Side-chain changes in a minibinder against bacterial tRNA nucleotidyltransferase

The target is a bacterial tRNA nucleotidyltransferase, possibly a single domain of it.

Target sequence: MTGYTRTSRAADALRAVKITPHFLPHADGSVLIECGNTKVICTASIDESVPPFLRGKGQGWVTAEYGMLPASTATRMRREAAAGKQGGRTQEIQRLIGRSLRAAVDMAKLGERQILIDCDVIQADGGTRTASISGAYVALALAMKNCFRTVGLPKTR

Starting binder sequence: QTLIFYAETPAEGEAIAIDYLFDEFGISPERRRLIMAALAPLFADEGVNVSADDDGRVVTRLKTPDDDDN

A model of the two together, with the target as the first chain:
């Protein structure tokens, strides 16, 4: 609670990380995260089903996907979906995002549902990986709060 | 509605945001330490060493203090 006060060398040296929640209304959790000129849209979507290997086990799942808009970089990138193949860097990043988010979630409390995370870099200016992971955490937290409200806070009510 | 986290670098601000969310999620100190250890290489690439202390608080340190090492 007391928490995020940071020591800095001077007040005018401070940088802002700006998080705009509810950026995409269809997602269960969503943010635009801006870190300097780097901008990433992060969403969390709840799917009431689980992968077949988890069916009937009373626990959930979290996965992540990561991508960059073709115009997010100074030189246009080709869409990986149009090429039909993800690059190794994209696969590595989304596995890391998924793994770190799963560490934060109690899958038994989530129940038989999964949370699908999408991180989409719309402007890349360095630090896209940490911005994406950070925004994904916020989107996940927003989606989890909505899930608890929908269930009527089963622990307390 | 909009959240803003101030720090000397954007990566430090991101770490502060994660620390805030650890409290909202109720993440145990041991899990916080595991999570931050997994993220540490990515933050180090951005010039910030991150960890979680014994109480589970996220701790950051800029990699290049202004008058160390030559």
């Amino acid at each position: 609670m007391t928490g995020y006060t940071r020591t800095s060398r001077a007040a005018d040296a401070l940088r802002a990380v700006k998080i705009t929640p509810h950026f995409l209304p269809h997602a269960d959790g969503s943010v635009l995260i801006e870190c300097g000129n780097t901008k990433v849209i992060c969403t969390a979507s709840i799917d009431e089903s689980v992968p077949p290997f988890l069916r009937g086990k009373g626990q959930g799942w979290v996965t992540a996907e990561y991508g960059m808009l073709p115009a997010s970089t100074a030189t246009r990138m080709r869409r990986e979906a149009a090429a039909g193949k993800q690059g190794g860097r994209t696969q590595e990043i989304q596995r890391l995002i998924g793994r770190s988010l799963r560490a934060a979630v109690d899958m038994a409390k989530l129940g038989e549902r999964q949370i699908l995370i999408d991180c989409d870099v719309i402007q890349a200016d360095g630090g896209t990986r940490t911005a994406s992971i950070s925004g994904a955490y916020v989107a996940l937290a927003l989606a989890m709060k909505n899930c608890f409200r929908t269930v009527g806070l089963p622990k307390t009510r | 509605q909009t959240l803003i986290f101030y720090a000397e670098t954007p990566a430090e601000g991101e770490a502060i945001a994660i620390d805030y969310l650890f409290d909202e999620f109720g993440i145990s100190p041991e899990r916080r330490r595991l999570i931050m250890a997994a993220l540490a290489p990515l933050f180090a690439d951005e010039g910030v060493n991150v960890s979680a202390d014994d109480d589970g608080r996220v701790v950051t340190r800029l990699k290049t203090p202004d008058d160390d090492d030559n």

All structures here are computed models, and the binding outcomes drawn from them are predictions, not measurements.

1. Glu14Arg replaces a glutamate in the binder's first helix that lies against target Val17, Cys35 and Ser134 and hydrogen-bonds to Thr130 and the Ala131 backbone. The predicted effect is negative. Arginine keeps the Thr130 bond and reaches Gly127, but loses the bond to Ala131. A positive charge may be poorly suited to the start of this target helix.

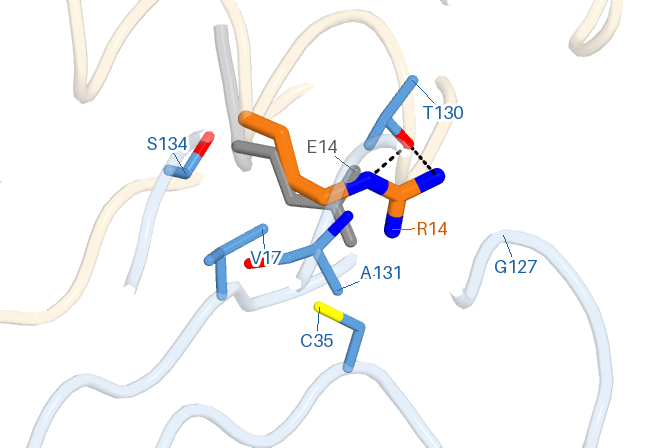
Glu14Arg, with the old side chain gray, the new one orange, and target residues including Thr130 and Ala131 blue. These views use one predicted model apiece and draw its polar contacts as dashes; only those that persist from model to model count as bonds in the text.

2. Ile4His and Ala7Leu alter the binder's first strand, where Ile4 grazes target Ala16, Val17 and Lys18, and Ala7 pairs with the Arg15 backbone. The variant is expected to be a much weaker binder. It cannot be placed reliably on the target; either mutation might disturb the strand pairing.

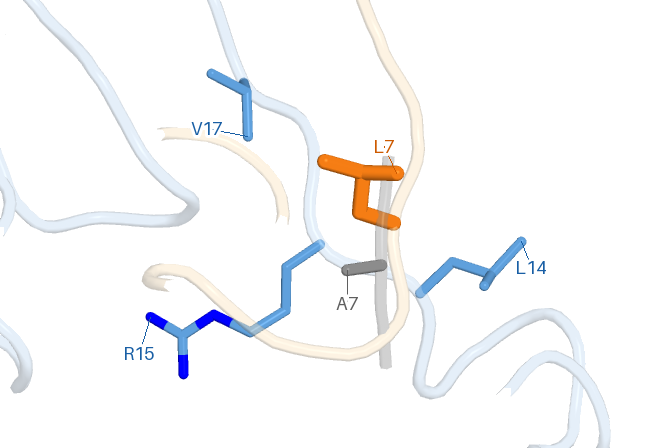
Ala7Leu beside target Leu14, Arg15 and Val17.

3. In the binder's second helix, Arg31Trp removes an arginine that hydrogen-bonds to the backbone of target Ala103. The mutation is predicted to destabilize the complex. Tryptophan only brushes Ala103, probably because its rigid ring cannot reproduce the bond made by the long, flexible arginine.

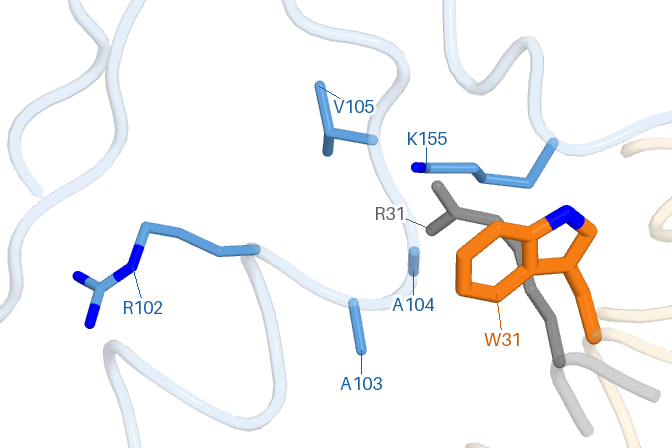
Arg31Trp near target Arg102, Ala103 and Ala104.

4. Phe43Asn exchanges a second-helix ring resting on target Thr130 for a small amide. The predicted effect is strongly negative. No dependable binding mode emerges, which suggests that nonpolar bulk here supports the interface or the binder's own fold.

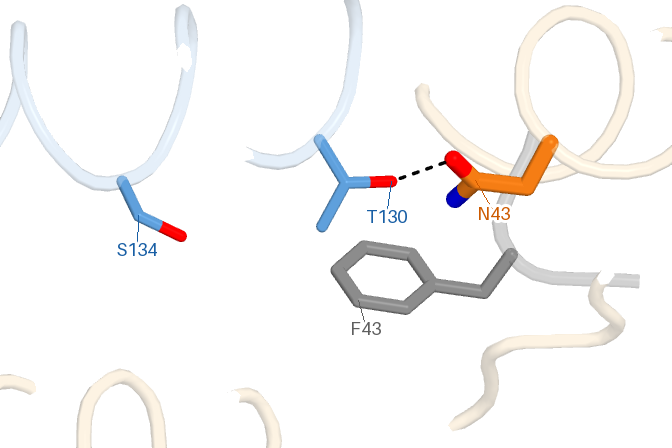
Phe43Asn with target Thr130 and Ser134.

5. Phe5Tyr is combined with Ala7Leu. Binder Phe5 lies against target Ile19 and pairs with the Val17 backbone, while Ala7 pairs with Arg15. Together they are predicted to be highly deleterious, leaving the binder's position uncertain. Ala7Leu, shared with step 2, may crowd the paired strands, but it is never tested alone.

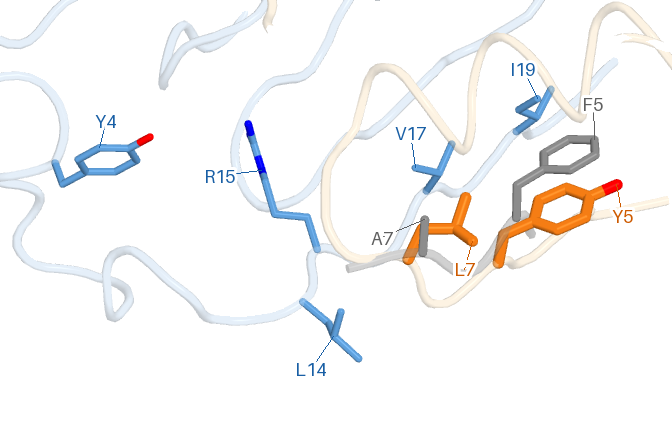
Phe5Tyr and Ala7Leu along target Arg15, Val17 and Ile19.

6. Leu21His changes a first-helix leucine that contacts target Tyr137 and Val138. A much weaker binder is expected, and the model gives no trustworthy arrangement. A polar ring is plausibly hard to accommodate against this hydrophobic stretch of target helix.

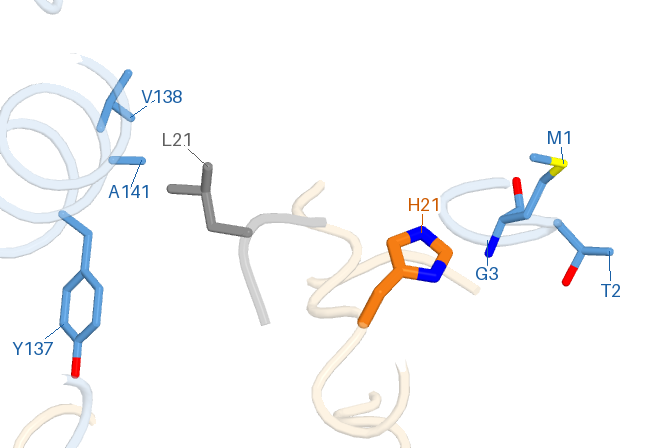
Leu21His, laid onto the earlier design's pose, with target Tyr137, Val138 and Ala141.

7. Gly13Tyr adds a large ring to the first helix, where glycine only skims target Val17. The mutation is predicted to destabilize the complex severely. With no reliable structure to inspect, lack of room beside the target strand is a reasonable guess.

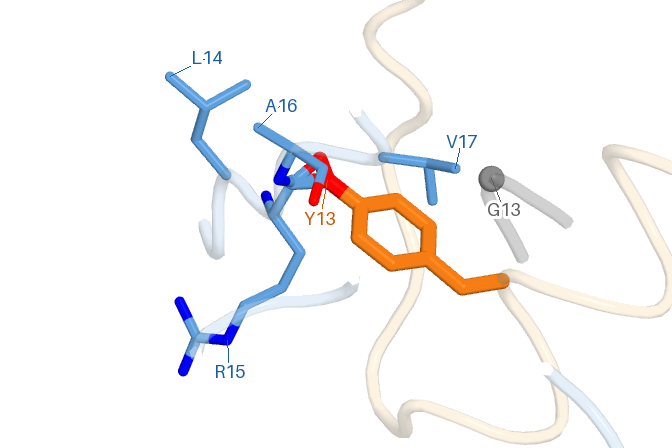
Gly13Tyr beside target Leu14 through Val17.

8. Ile4Val shortens the binder residue that grazes target Ala16 to Lys18, and Leu21Ser replaces the leucine on target Tyr137 and Val138. The predicted effect is strongly negative, with no well-defined placement. Burying a hydroxyl against a nonpolar surface may be costly, although the valine could also contribute.

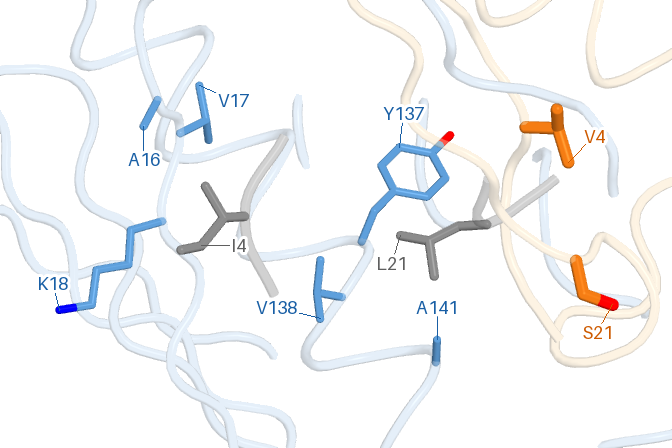
Ile4Val and Leu21Ser, laid onto the earlier design's pose, with target Val17, Lys18, Tyr137 and Val138.

9. Glu14Ala truncates the glutamate that bonds to target Thr130 and Ala131. This is predicted to be deleterious, so the starting sequence remains the best design so far. Alanine touches Thr130 and makes a backbone hydrogen bond to Ser134, but gives up both original bonds and most of the packing. Glutamate's reach and charge may both matter.

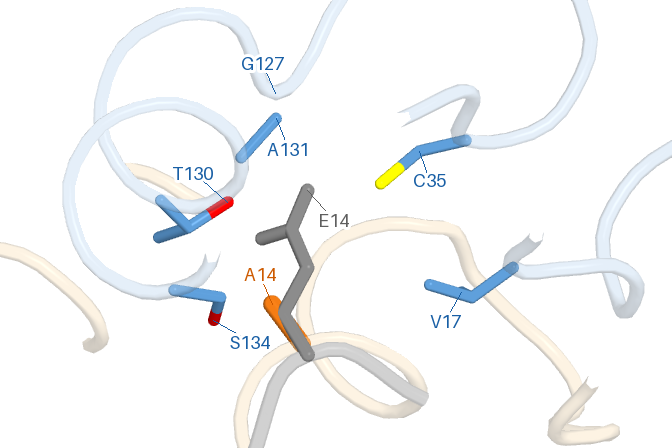
Glu14Ala with target Val17, Cys35, Thr130 and Ser134.

10. Ala38Leu enlarges a second-helix residue that has no persistent target contact. The variant is expected to be a stronger binder and becomes the best design so far. Leucine lightly touches target Leu96, Arg99, Ser100 and Ala103, and binder Leu42 gains contact with target Thr130. The larger side chain probably fills spare space between the helices.

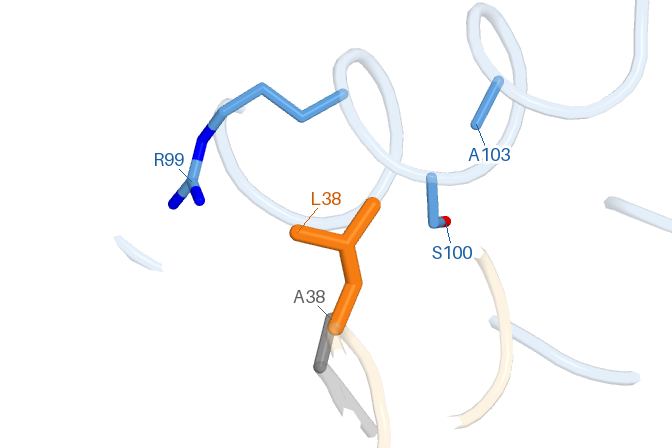
Ala38Leu facing target Arg99, Ser100 and Ala103.

11. With Leu38 carried forward, Glu8Tyr replaces a binder loop residue that forms a salt bridge with target Arg9. The mutation is predicted to be neutral and is not kept. Tyrosine leans on target Leu14 instead, perhaps trading one modest interaction for another.

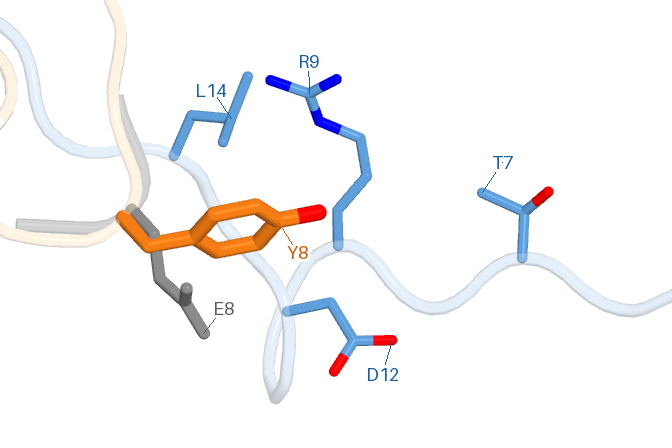
Glu8Tyr near target Arg9 and Leu14.

12. Tyr6Ala removes a strand side chain lying on target Leu14 and Ala16, while Gly13Ala adds a methyl group near target Val17. The pair is predicted to destabilize the complex. Ala6 makes only glancing contacts, Ala13 meets target Arg15, and the binder shifts so that its Leu3 pairs with target Val17 instead of Ile19. Either lost anchoring or added crowding could explain the slipped strand.

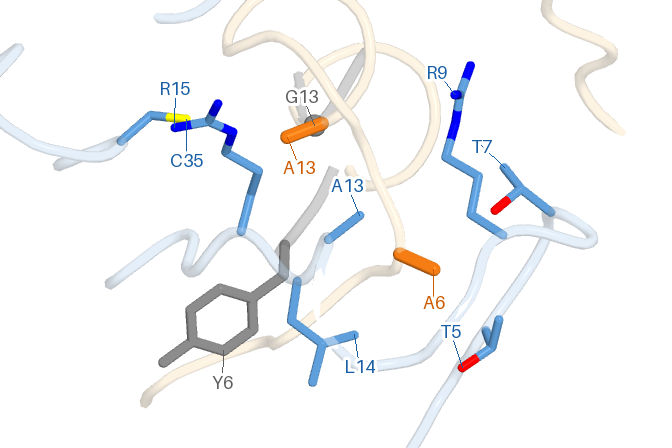
Tyr6Ala and Gly13Ala, with the old binder laid onto the new pose, near target Leu14 and Arg15.

13. Leu21Ala trims the leucine facing target Tyr137 and Val138. The predicted effect is strongly positive, and the mutation joins Leu38 in the best design so far. Alanine retains both contacts, while binder Ile18 reaches target Tyr137 and binder Leu3 settles against target Ile19. Binder Glu8 loses its salt bridge, and Glu14 swaps its bond to target Ala131 for a backbone bond to Ser134. A small nonpolar residue probably lets the helices sit closer without burying a polar group, as histidine or serine would.

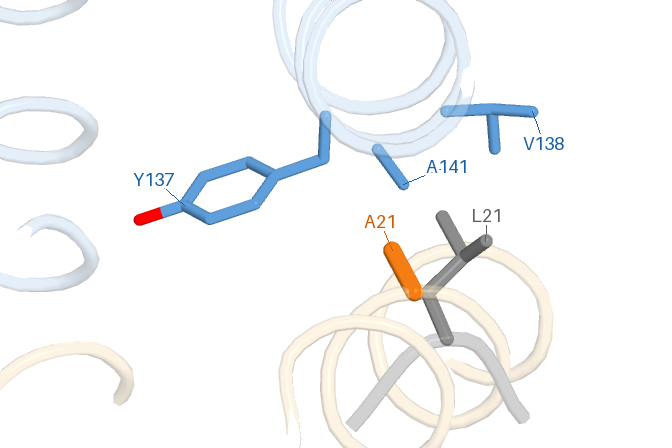
Leu21Ala against target Tyr137, Val138 and Ala141.

14. Pro29Ala alters a second-helix residue with no lasting target contact. Predicted binding is essentially unchanged, and proline stays. Alanine also remains clear of the target, which likely explains the indifference.

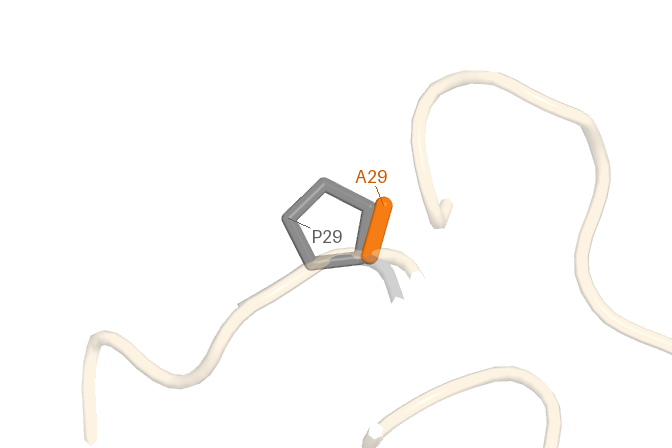
Pro29Ala, with no target residue close enough to be drawn.

15. Glu8Arg changes a loop residue now just brushing target Leu14 and Arg15, and Glu24Trp replaces a first-helix salt-bridge partner of target Lys145. The combination is predicted to be neutral and is set aside. Arginine stays peripheral, and tryptophan covers target Ala141 and Leu142. That gain may be offset by losing the salt bridge and the contacts of binder Tyr20 and Phe25 with target Val138 and Met144, respectively.

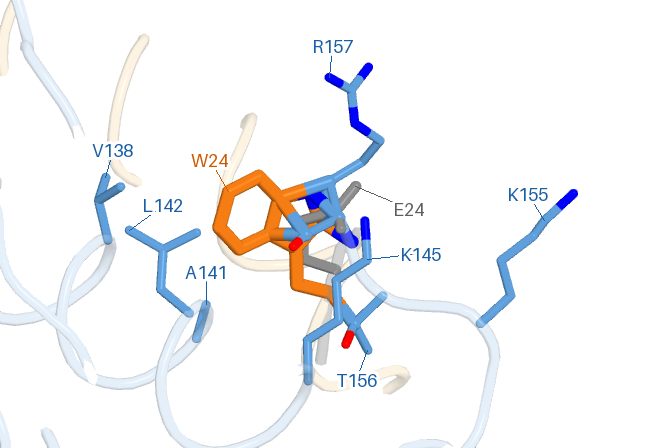
Glu24Trp near target Ala141, Leu142 and Lys145.

16. Phe22Val reduces a first-helix side chain that touches target Tyr137. Neither a stronger nor a weaker binder is expected, so phenylalanine is retained. Valine still reaches Tyr137, though binder Tyr20 loses target Val138 and binder Phe25 loses Tyr137. An aromatic ring seems unnecessary here.

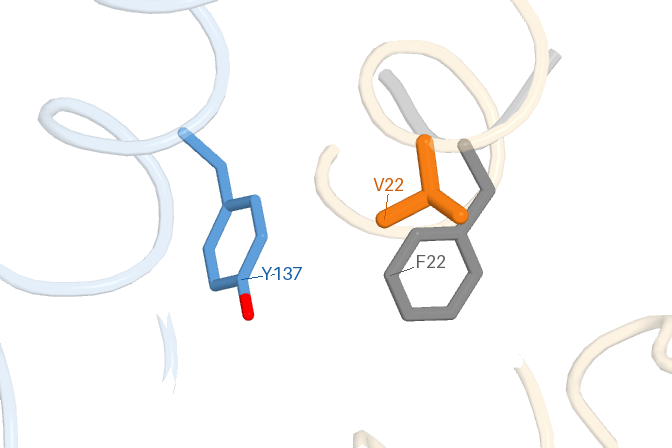
Phe22Val beside target Tyr137.

17. Thr2Asp changes a residue near the binder's amino terminus that rests on target Lys18, and Glu46His a second-helix residue on target Thr130. The predicted effect is negligible, and neither is adopted. Both contacts persist, and aspartate adds a salt bridge to Lys18. Such a bridge may be worth little if water competes for the charges.

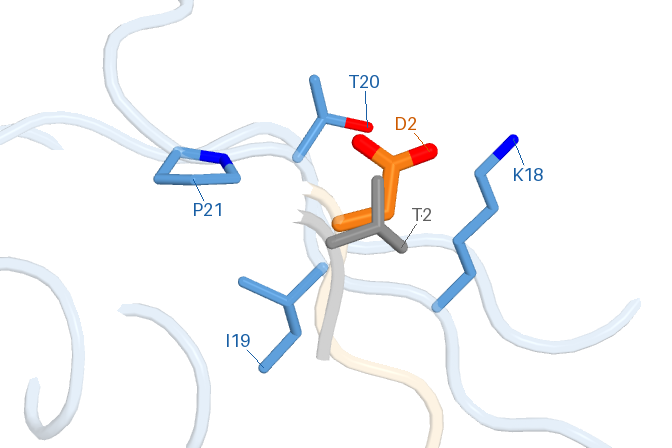
Thr2Asp beside target Lys18 through Pro21.

18. Phe25Leu replaces a first-helix ring lying on target Tyr137, Leu140, Ala141 and Met144, while Ile27Val shortens a loop residue on target Ala104. The pair is predicted to stabilize the complex and is kept. Both positions retain their partners, binder Tyr6 gains target Thr7, and binder Leu38 presses on target Leu96. Smaller hydrophobic residues may seat the binder more snugly, though neither mutation can be credited separately.

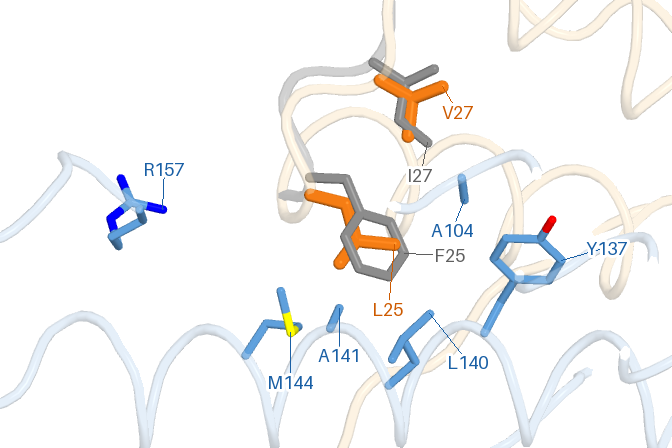
Phe25Leu and Ile27Val with target Ala104, Tyr137, Leu140, Ala141 and Met144.

The best design overall carries Leu21Ala, Phe25Leu, Ile27Val and Ala38Leu. Its interface is modeled with confidence, and it is expected to be a much stronger binder than the starting design.

Final binder sequence: QTLIFYAETPAEGEAIAIDYAFDELGVSPERRRLIMALLAPLFADEGVNVSADDDGRVVTRLKTPDDDDN

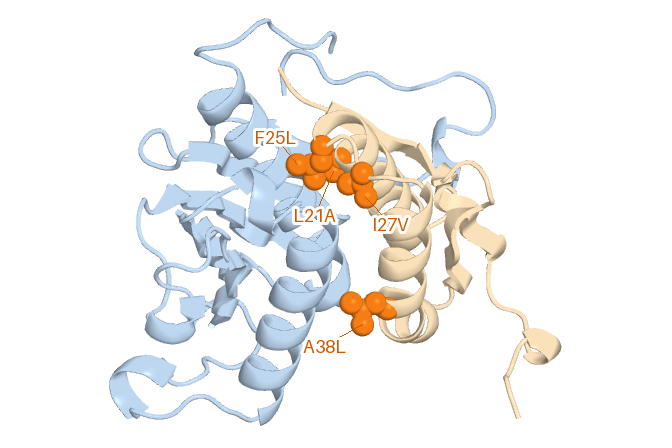
The final complex, with the target pale blue, the binder pale orange, and side chains that differ from the start as orange spheres.

The predictions favor a binder that pairs a strand with target Arg15 to Ile19 and lays nonpolar side chains on the neighboring target helices. Binder positions 3, 5 and 7 supply the backbone pairing, with Phe5 and Tyr6 adding side-chain packing. Against target Tyr137 to Met144, the preference is for alanine at 21 and hydrophobic residues at 22 and 25, which need not be aromatic; Leu25 is favored together with Val27. Binder Leu38 suits the surface around target Leu96, and Phe43 that around Thr130. The polar binder residues worth preserving are Glu14, bonded to target Thr130, and Arg31, bonded to the target Ala103 backbone.

The predictions disfavor polar residues at binder positions 21 and 43, a bulky residue at 13, and the tested combinations containing Ala7Leu or Tyr6Ala. Variants that add or remove peripheral salt bridges make little difference, so predicted gains against this target appear to come mainly from matching nonpolar side chains to the space available.